The binder covers a patch of beta strands and adjoining loops on a single-stranded DNA-binding protein from Alistipes. It is an antibody Fv, with heavy and light chains each numbered sequentially from their own first residue. Every structure and outcome here comes from computation, and no affinity has been measured.

Target sequence: MKRITITGNLGKDAECREGQGGHKFVSFSVAYAERDTDAKDEQGNPIKEAQWADCEIYVKPENSAEGIVNLLKKGRFIYVEAYDKVEAWLDKENKPRARVIYRVTNFQV

Starting design: VH: QVQLQQSGAELMKPGASVKISCKATGYSIDDYLMEWVKQRPGHGLEWIGEIYADKGDINYNEKFKGKATFTADTSSNTAYMQLSSLTSEDSAVYYCARWVDFKPEYRSYWGQGTSVTVSS VL: DIKMTQSPSSMYASLGERVTITCKASQDISNSLSWFQQKPGKSPKTLIYRSSNREDGVPSRFSGSGSGQDYSLTISSLEYEDMGIYYCLQGLKLPLTFGSGTKLEIK

This is the structural model for those sequences.
């Protein structure tokens, strides 16, 4: 059994994209960890960088995404249950692109 | 290359059921909606419904509830539509299609069509 | 359900003519309109999505326009290969609904 849980804070407001027929996808990124970089600040402390999980919530045509979008604002702490998918495509310049997306099954704020 | 390959033509008797397949190559069917369309000679195009295999979300046109049943098998990358209790009104060409643009790149694909003929 | 009224139902046109086909929705569909072409004996092919965006590989002589309830497909200079039936589809609300089609024949 593979279970994925992610906790962290949103880096920016979630965005809703509406497809044909009213199918909606709410996209957001969660900073779930930090790691030290090799760089140092003026005081000699390691500069940190966030580790991100790209998440997507599907909303059926008959339901509104407004409540979800209003809950998922920059800085919001979130608990996510998801499964992972690799999405791959060719961009407008025919260059191959890929990303890991976490397809949300449950979340709590 | 994306392709939607449908099963072959069917000659059916009234009251029977038929199951039409739509095999996708070049992409995973759980990444996109699959649309089903009916075309009777001289009657244009009619939307039957759609399936989002990833979430199990199925939407039927009310006219086709009880007539059409959608399933998908992600292991074979194939979508199915079953038509039940066939009548002469079900004689048509049936298409599967992918239209919905919710990826960074948008493209549409249609199957080649499956002819269903219901005769007495 | 959103009704799509497509006109004309059929037309004859000459090579090189400018052809315009229209669809009127029973309510505002917010540019959620596609145009399809079906050549004789073939499956339909998508030409235009979201009112005015041509799909890759569609000739530049095809253009879509409109907003609200009123939409048009224009062929700037008709070619022999453009013969067929054209359909619009509203994609705003389920059930998705097609126009009744426009049969385009070449003189």
């Amino acid at each position: 059994m593979k279970r994925i849980t992610i906790t962290g804070n949103l880096g920016k407001d979630a965005e809703c994209r509406e497809g044909q027929g009213g199918h909606k996808f709410v996209s957001f990124s969660v900073a779930y960890a930090e790691r030290d970089t090799d760089a140092k600040d003026e005081q000699g402390n390691p500069i940190k960088e966030a580790q991100w999980a790209d998440c997507e919530i599907y909303v059926k045509p008959e339901n509104s995404a407004e409540g979800i979008v209003n809950l998922l604002k920059k800085g919001r702490f979130i608990y996510v249950e998801a499964y992972d998918k690799v999405e791959a495509w060719l961009d407008k310049e025919n260059k191959p692109r890929a990303r890991v997306i976490y397809r949300v099954t449950n979340f709590q704020v | 290359q994306v392709q939607l390959q449908q099963s072959g033509a069917e000659l059916m008797k009234p009251g029977a059921s038929v199951k039409i397949s739509c095999k996708a190559t070049g992409y995973s069917i759980d990444d996109y909606l699959m649309e089903w369309v009916k075309q009777r000679p001289g009657h244009g195009l009619e939307w039957i419904g759609e399936i989002y295999a990833d979430k199990g979300d199925i939407n039927y046109n009310e006219k086709f509830k009880g007539k059409a049943t959608f399933t998908a098998d992600t292991s074979s990358n194939t979508a199915y539509m079953q038509l039940s209790s066939l009548t002469s009104e079900d004689s048509a060409v049936y298409y599967c299609a992918r239209w919905v643009d919710f990826k960074p790149e948008y493209r549409s694909y249609w199957g080649q069509g499956t002819s269903v003929t219901v005769s007495s | 359900d959103i009704k799509m009224t497509q006109s004309p139902s059929s037309m004859y046109a000459s090579l090189g003519e400018r052809v315009t086909i229209t669809c009127k929705a029973s309510q505002d569909i917010s540019n959620s309109l596609s145009w399809f072409q079906q050549k004789p004996g073939k499956s339909p092919k998508t030409l235009i999505y979201r009112s005015s965006n041509r799909e890759d590989g569609v000739p530049s002589r095809f253009s879509g326009s409109g907003s609200g309830q009123d939409y048009s497909l224009t062929i700037s200079s008709l070619e022999y290969e453009d013969m067929g039936i054209y359909y619009c589809l509203q994609g705003l609300k389920l059930p998705l609904t097609f126009g009744s089609g426009t049969k385009l024949e070449i003189k």

On the target, the patch includes the stretch from R17 to H23, the aromatic residues F25, Y58, Y83 and W89, and the basic residues K60, K85 and R103. Each round mutates the parent sequence, meaning the best design so far, and is compared with it.

Problem: How is predicted binding affected by heavy D54K?

Solution: Negatively, and by a lot. Heavy D54, in CDR-H2, forms a salt bridge with target R103 and both hydrogen-bonds to and rests against target Y83. With lysine, the complex cannot be modelled with confidence. A likely cause is that a positive charge now faces the arginine. The parent sequence stays.

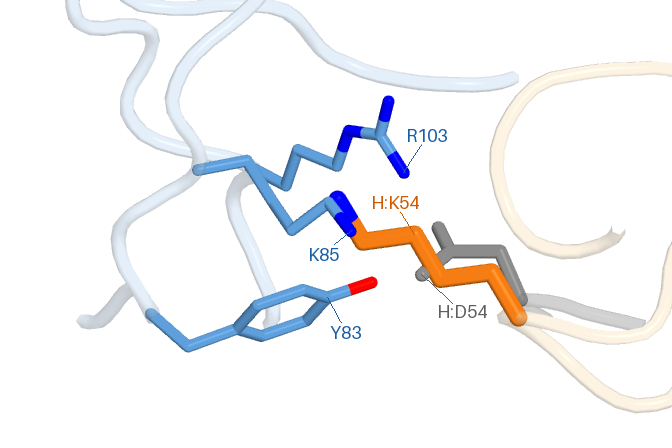
Heavy D54K is laid onto the parent's pose near target Y83, K85 and R103, with the old side chain gray, the new one orange and target residues blue. Throughout, dashed lines are the polar contacts of just the one model drawn; the text follows the consensus of the predictions, so the two can differ.

Problem: What is the expected affinity change for the light L96I variant?

Solution: A large decrease. Light L96, in CDR-L3, only grazes target Q20 and G21, and the isoleucine variant has no reliable pose. Isoleucine branches closer to the backbone and may fit this spot poorly, but such faint contacts do not explain the loss. Leucine is kept.

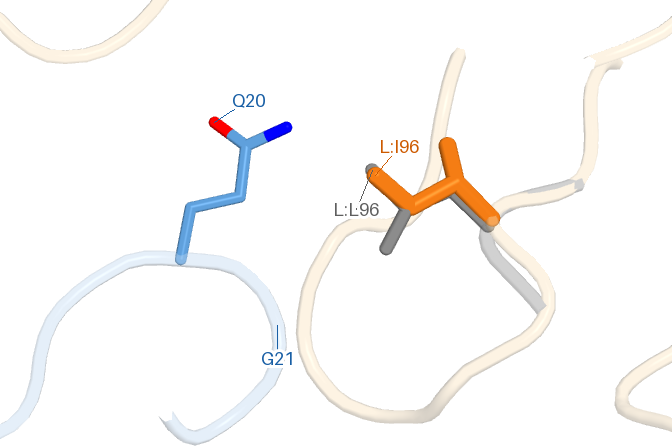
Light L96I is laid onto the parent's pose beside target Q20 and G21.

Problem: Is the light L96P variant predicted to outperform the parent sequence at binding?

Solution: No, it underperforms badly. The leucine's slight contact with target Q20 and G21 again gives way to an uncertain pose. Proline restricts the backbone and could reshape CDR-L3. The mutation is dropped.

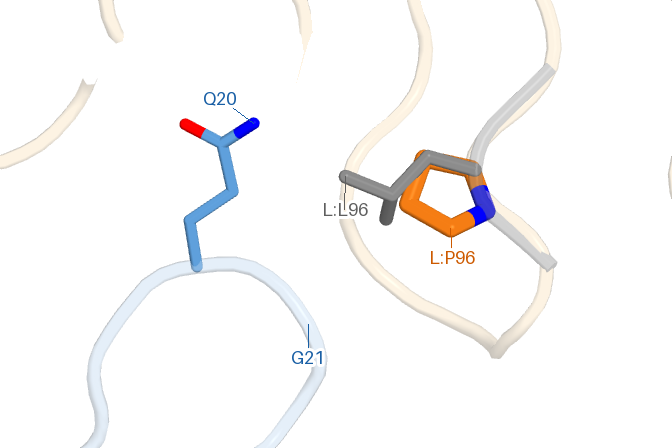
Light L96P is overlaid on the parent's pose, with target Q20 and G21 nearby.

Problem: What would you expect light L96F to do to the strength of binding, if anything?

Solution: Probably weaken it, though the predicted loss is smaller than with isoleucine or proline. The ring yields no dependable pose beside target Q20 and G21. All three replacements are nonpolar, which suggests that leucine's particular shape matters here. It stays.

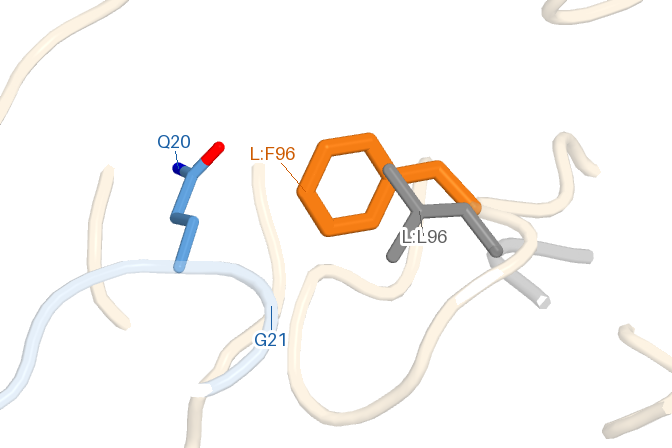
Light L96F is shown with target Q20 and G21.

Problem: How is modelled binding affected by heavy D30Y and Y52V together with light S34G and L94F?

Solution: Negatively. In the parent sequence, heavy D30 makes a salt bridge with target K85 and a backbone hydrogen bond to target R103, while heavy Y52 lies against target F25 and Y58. Light L94 rests on target G21 and P61, and light S34 has no lasting contact. The variant cannot be placed reliably. Losing the acid or the aromatic packing could hurt, but no single mutation can be blamed, and none is kept.

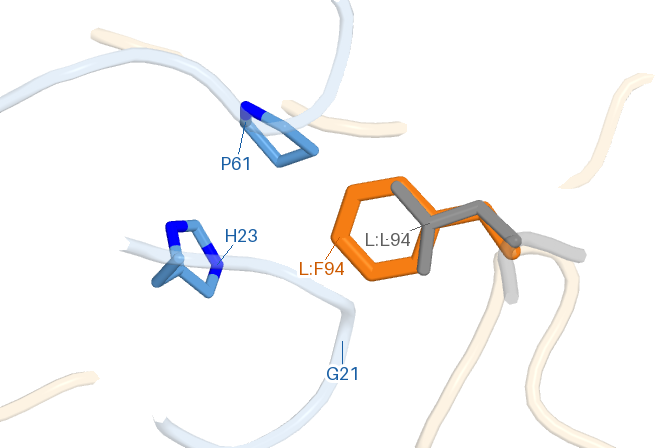
Light L94F is shown with target G21, H23 and P61.

Problem: What affinity change is expected for the light L92F variant?

Solution: None to speak of. Leucine and phenylalanine alike just brush target G21 and G22, so the larger ring seems to find nothing to grip. Elsewhere, heavy Y106 comes to rest on target W89 without evident benefit. The parent sequence is unchanged.

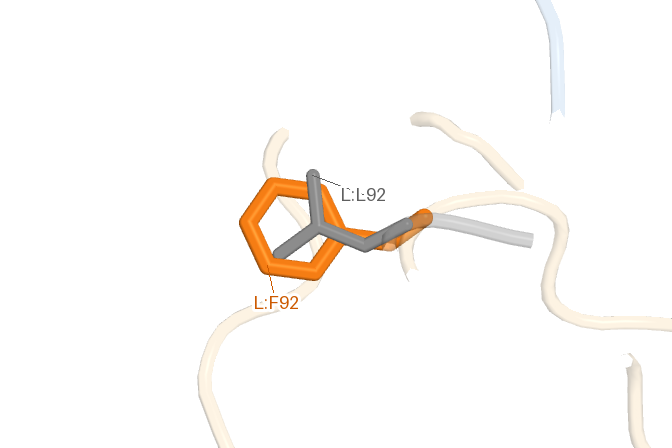
Light L92F is shown with no target residue close enough to draw.

Problem: Does the light R50Y variant outperform the parent sequence in predicted binding?

Solution: No, it underperforms. Light R50, in CDR-L2, sits at the edge of contact with target E18, and the tyrosine variant has no trustworthy pose. Opposite charges attract even without close packing, which may be what the arginine contributes. It is retained.

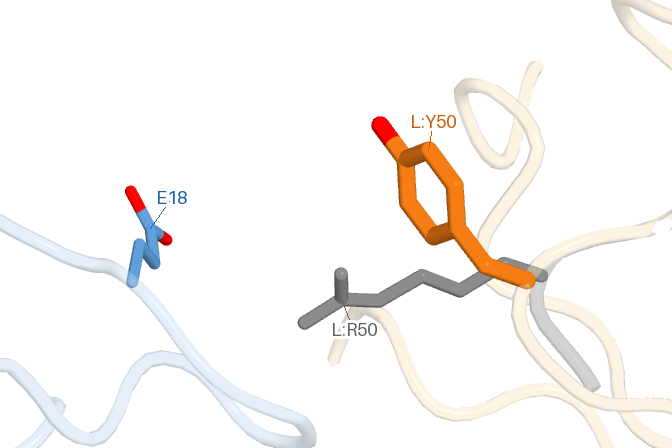
Light R50Y is shown near target E18.

Problem: What would you expect heavy D30N, Y52L, D57E and F102L, made together, to do to binding strength?

Solution: Probably weaken it greatly. Heavy D30 loses the charge that pairs with target K85, and heavy Y52 loses the ring that meets target F25 and Y58. Heavy D57, which hydrogen-bonds to target Y58 and leans on target K60, grows longer. Heavy F102, which lies against target R17 and F25 and makes a backbone hydrogen bond to that arginine, also loses its ring. No convincing pose emerges, the effects cannot be separated, and the set is discarded.

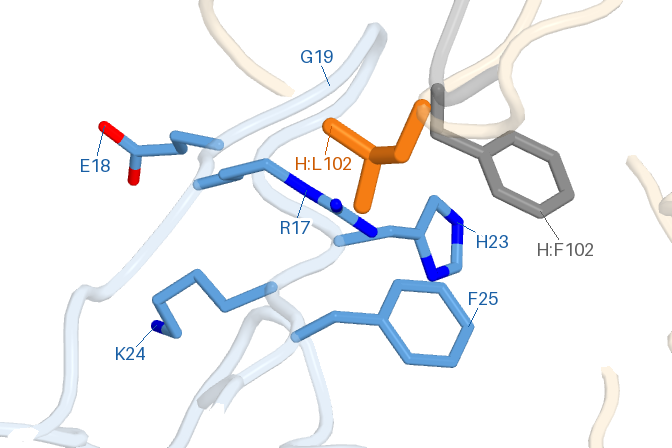
Heavy F102L is shown among target R17, E18, G19, H23, K24 and F25.

Problem: How is predicted binding affected by light S32W?

Solution: Positively. The serine in CDR-L1 has no persistent contact, whereas tryptophan lies across target E18, G19 and Q20. Glycine leaves the backbone exposed, so this stretch plausibly suits a broad, flat ring. The variant becomes the parent sequence.

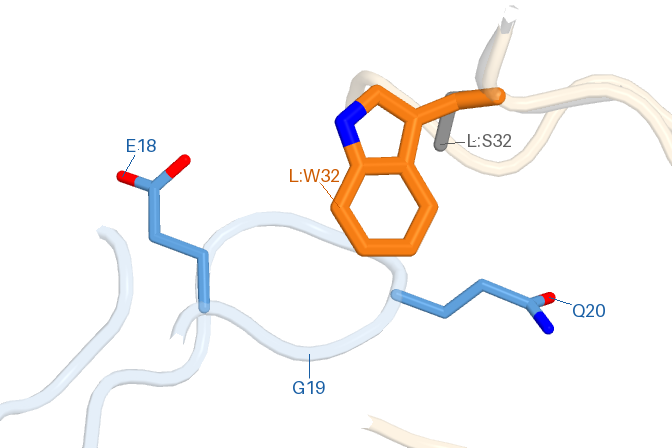
Light S32W is shown against target E18, G19 and Q20.

Problem: What is the expected affinity change for the variant with heavy L33I, D54E and F102R plus light L92N?

Solution: An increase. In the current parent sequence, heavy D54 has only its salt bridge to target R103. The longer glutamate keeps it, hydrogen-bonds to target Y83 and packs against target Y83, K85 and R103. Heavy position 102 trades packing on target R17, E18 and G19 for packing on target F25 and a backbone hydrogen bond to target R17. Heavy I33 rests on target H23 as leucine did, and light N92 remains marginal.

There are apparent costs. Heavy R102 and K55 now sit near the like-charged target R103, heavy D30 and D31 lose their bonds to it, and heavy K103 loses its salt bridge with target E87. The glutamate's reach may account for the gain, but it is not tested alone. All four mutations enter the parent sequence.

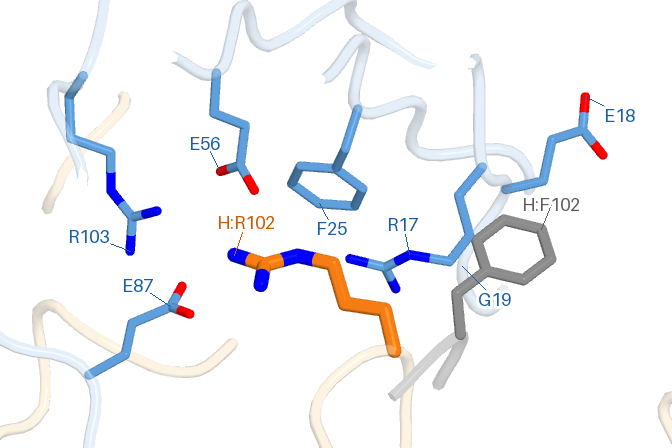
Heavy F102R is shown with target R17, E18, G19, F25, E56, E87 and R103.

Problem: Is the heavy K103P variant predicted to bind better than the parent sequence?

Solution: No, they perform alike. Proline removes a positive charge near target R103 but makes no stable contact itself, while light W32 regains contact with target E18. Any repulsion relieved may be small or offset by a stiffer CDR-H3. Lysine stays.

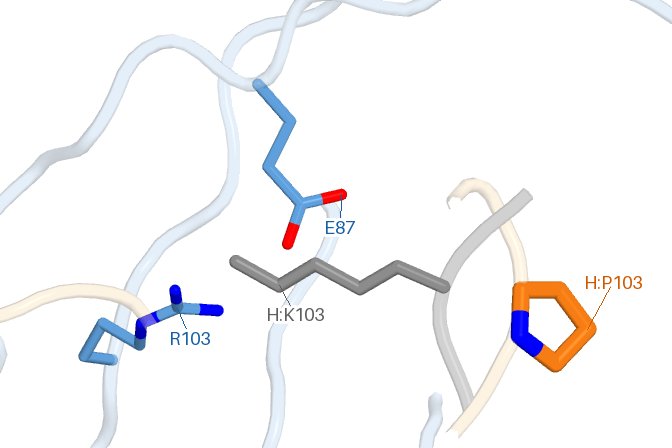
Heavy K103P is shown near target E87 and R103.

Problem: What would you expect light N92S to do to binding strength, if anything?

Solution: Probably nothing. Serine skims target G21 and G22 just as asparagine does, consistent with a side chain that contributes little. Asparagine is kept.

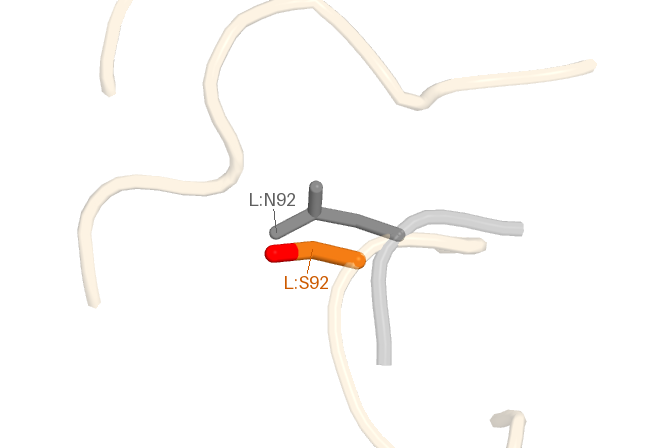
Light N92S is shown without target residues, as none is near enough to draw.

Problem: How is modelled binding affected by heavy I33L, W99Y and R102H with light G91I?

Solution: Very negatively. Heavy L33 keeps target H23 and also reaches target Q20, which heavy position 99 hardly meets with either ring. Heavy H102 keeps the backbone hydrogen bond to target R17 and the packing on target F25, adds packing on that arginine, and removes a like-charge pairing with target R103. Light I91 retains the backbone-to-backbone hydrogen bond with target G21 and presses on target Q20, while light L96 loses the contact it now has with that glutamine. Crowding there is possible, but the contacts do not clearly explain so large a drop. None of the mutations is kept.

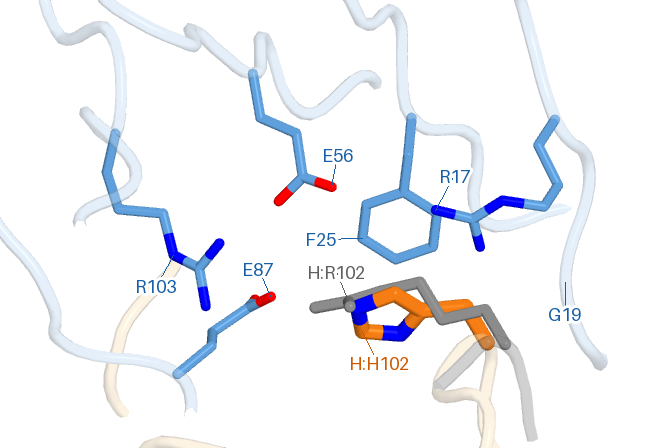
Heavy R102H is shown with target R17, G19, F25, E56, E87 and R103.

Problem: What is the expected affinity change for the heavy E54L variant?

Solution: A large decrease. Leucine still packs against target Y83 and R103, but the hydrogen bond, the salt bridge and the contact with target K85 are gone. Heavy D31 regains its salt bridge to target R103, and heavy K55 shifts from that arginine to bond with the backbone of target V104, yet these do not compensate. Together with the lysine result, this suggests that heavy position 54 needs an acid. Glutamate stays.

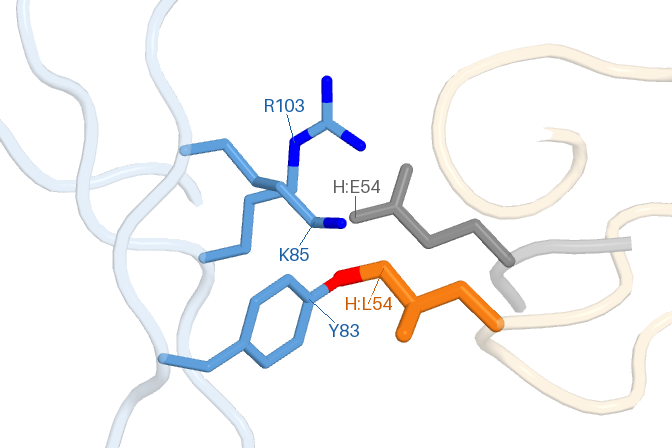
Heavy E54L is shown with target Y83, K85 and R103.

Problem: Does the heavy K55F variant outperform the parent sequence in predicted binding?

Solution: Yes, it does. The lysine rests on target Y58 and hydrogen-bonds to target Y83, but puts a positive charge near target R103. Phenylalanine gives up the hydrogen bond and settles against target F25, Y58 and R103. Broader aromatic packing and reduced repulsion probably both help. This becomes the parent sequence.

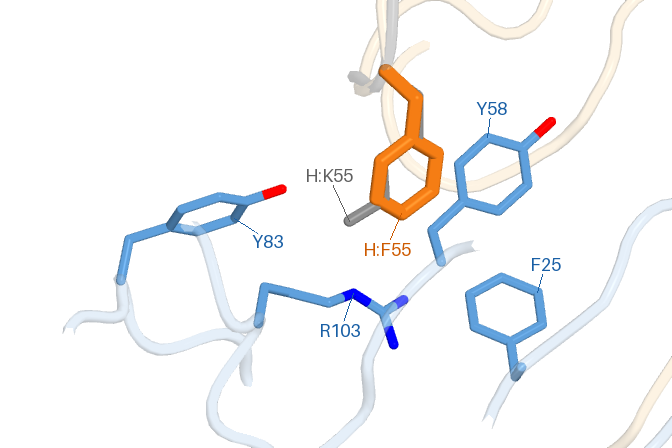
Heavy K55F is shown with target F25, Y58, Y83 and R103.

Problem: What would you expect heavy D30G with light G91R, N92D and L96R to do to binding strength?

Solution: Probably weaken it. Heavy position 30 loses its now faint contact with target K85, and light D92 stays peripheral. Light R91 keeps the backbone bond to target G21 and adds packing and a hydrogen bond to target Q20. Light R96 contacts that glutamine as leucine did, and heavy I33 reaches it too. Two arginines so close together may crowd or repel each other, though no mutation is isolated. The parent sequence stands.

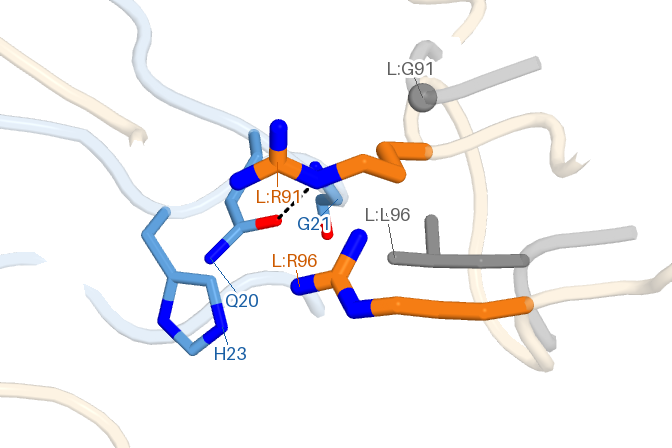
Light L96R and G91R are shown with target Q20, G21 and H23.

The best design overall carries heavy L33I, D54E, K55F and F102R with light S32W and L92N. It is predicted to bind far better than the starting design, and its interface is modelled with confidence.

Final design: VH: QVQLQQSGAELMKPGASVKISCKATGYSIDDYIMEWVKQRPGHGLEWIGEIYAEFGDINYNEKFKGKATFTADTSSNTAYMQLSSLTSEDSAVYYCARWVDRKPEYRSYWGQGTSVTVSS VL: DIKMTQSPSSMYASLGERVTITCKASQDISNWLSWFQQKPGKSPKTLIYRSSNREDGVPSRFSGSGSGQDYSLTISSLEYEDMGIYYCLQGNKLPLTFGSGTKLEIK

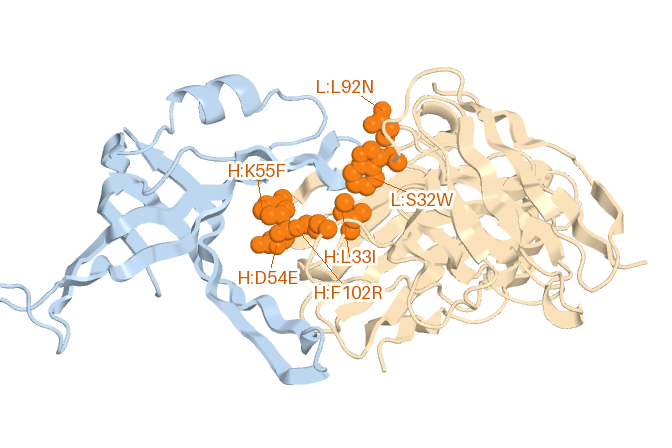
The whole final complex is shown with the target pale blue, the binder pale orange and side chains that differ from the start as orange spheres.

For this target, the predictions favor an acid at heavy position 54, where glutamate pairs with target K85 and R103 and hydrogen-bonds to target Y83. They also favor aromatic rings at heavy position 55, joining heavy Y52 against target F25 and Y58, and at light position 32, over target G19 and Q20.

Supporting contacts in the final model, not tested singly, include heavy D31 with target K85, heavy D57 with target Y58 and K60, and heavy I33 and E50 with target H23. Heavy E35 and D101 hydrogen-bond to target Q20, heavy R102 and P104 rest on target F25 and W89 respectively, and light L94 covers target G21 and P61.

The predictions argue against lysine or leucine at heavy position 54, tyrosine in place of light R50, and replacing light L96. More tentatively, since those mutations come in groups, they favor keeping heavy Y52 and the small light G91, whose backbone bonds to target G21. Light position 92 and heavy position 103 tolerate the single changes tried but gain nothing from them.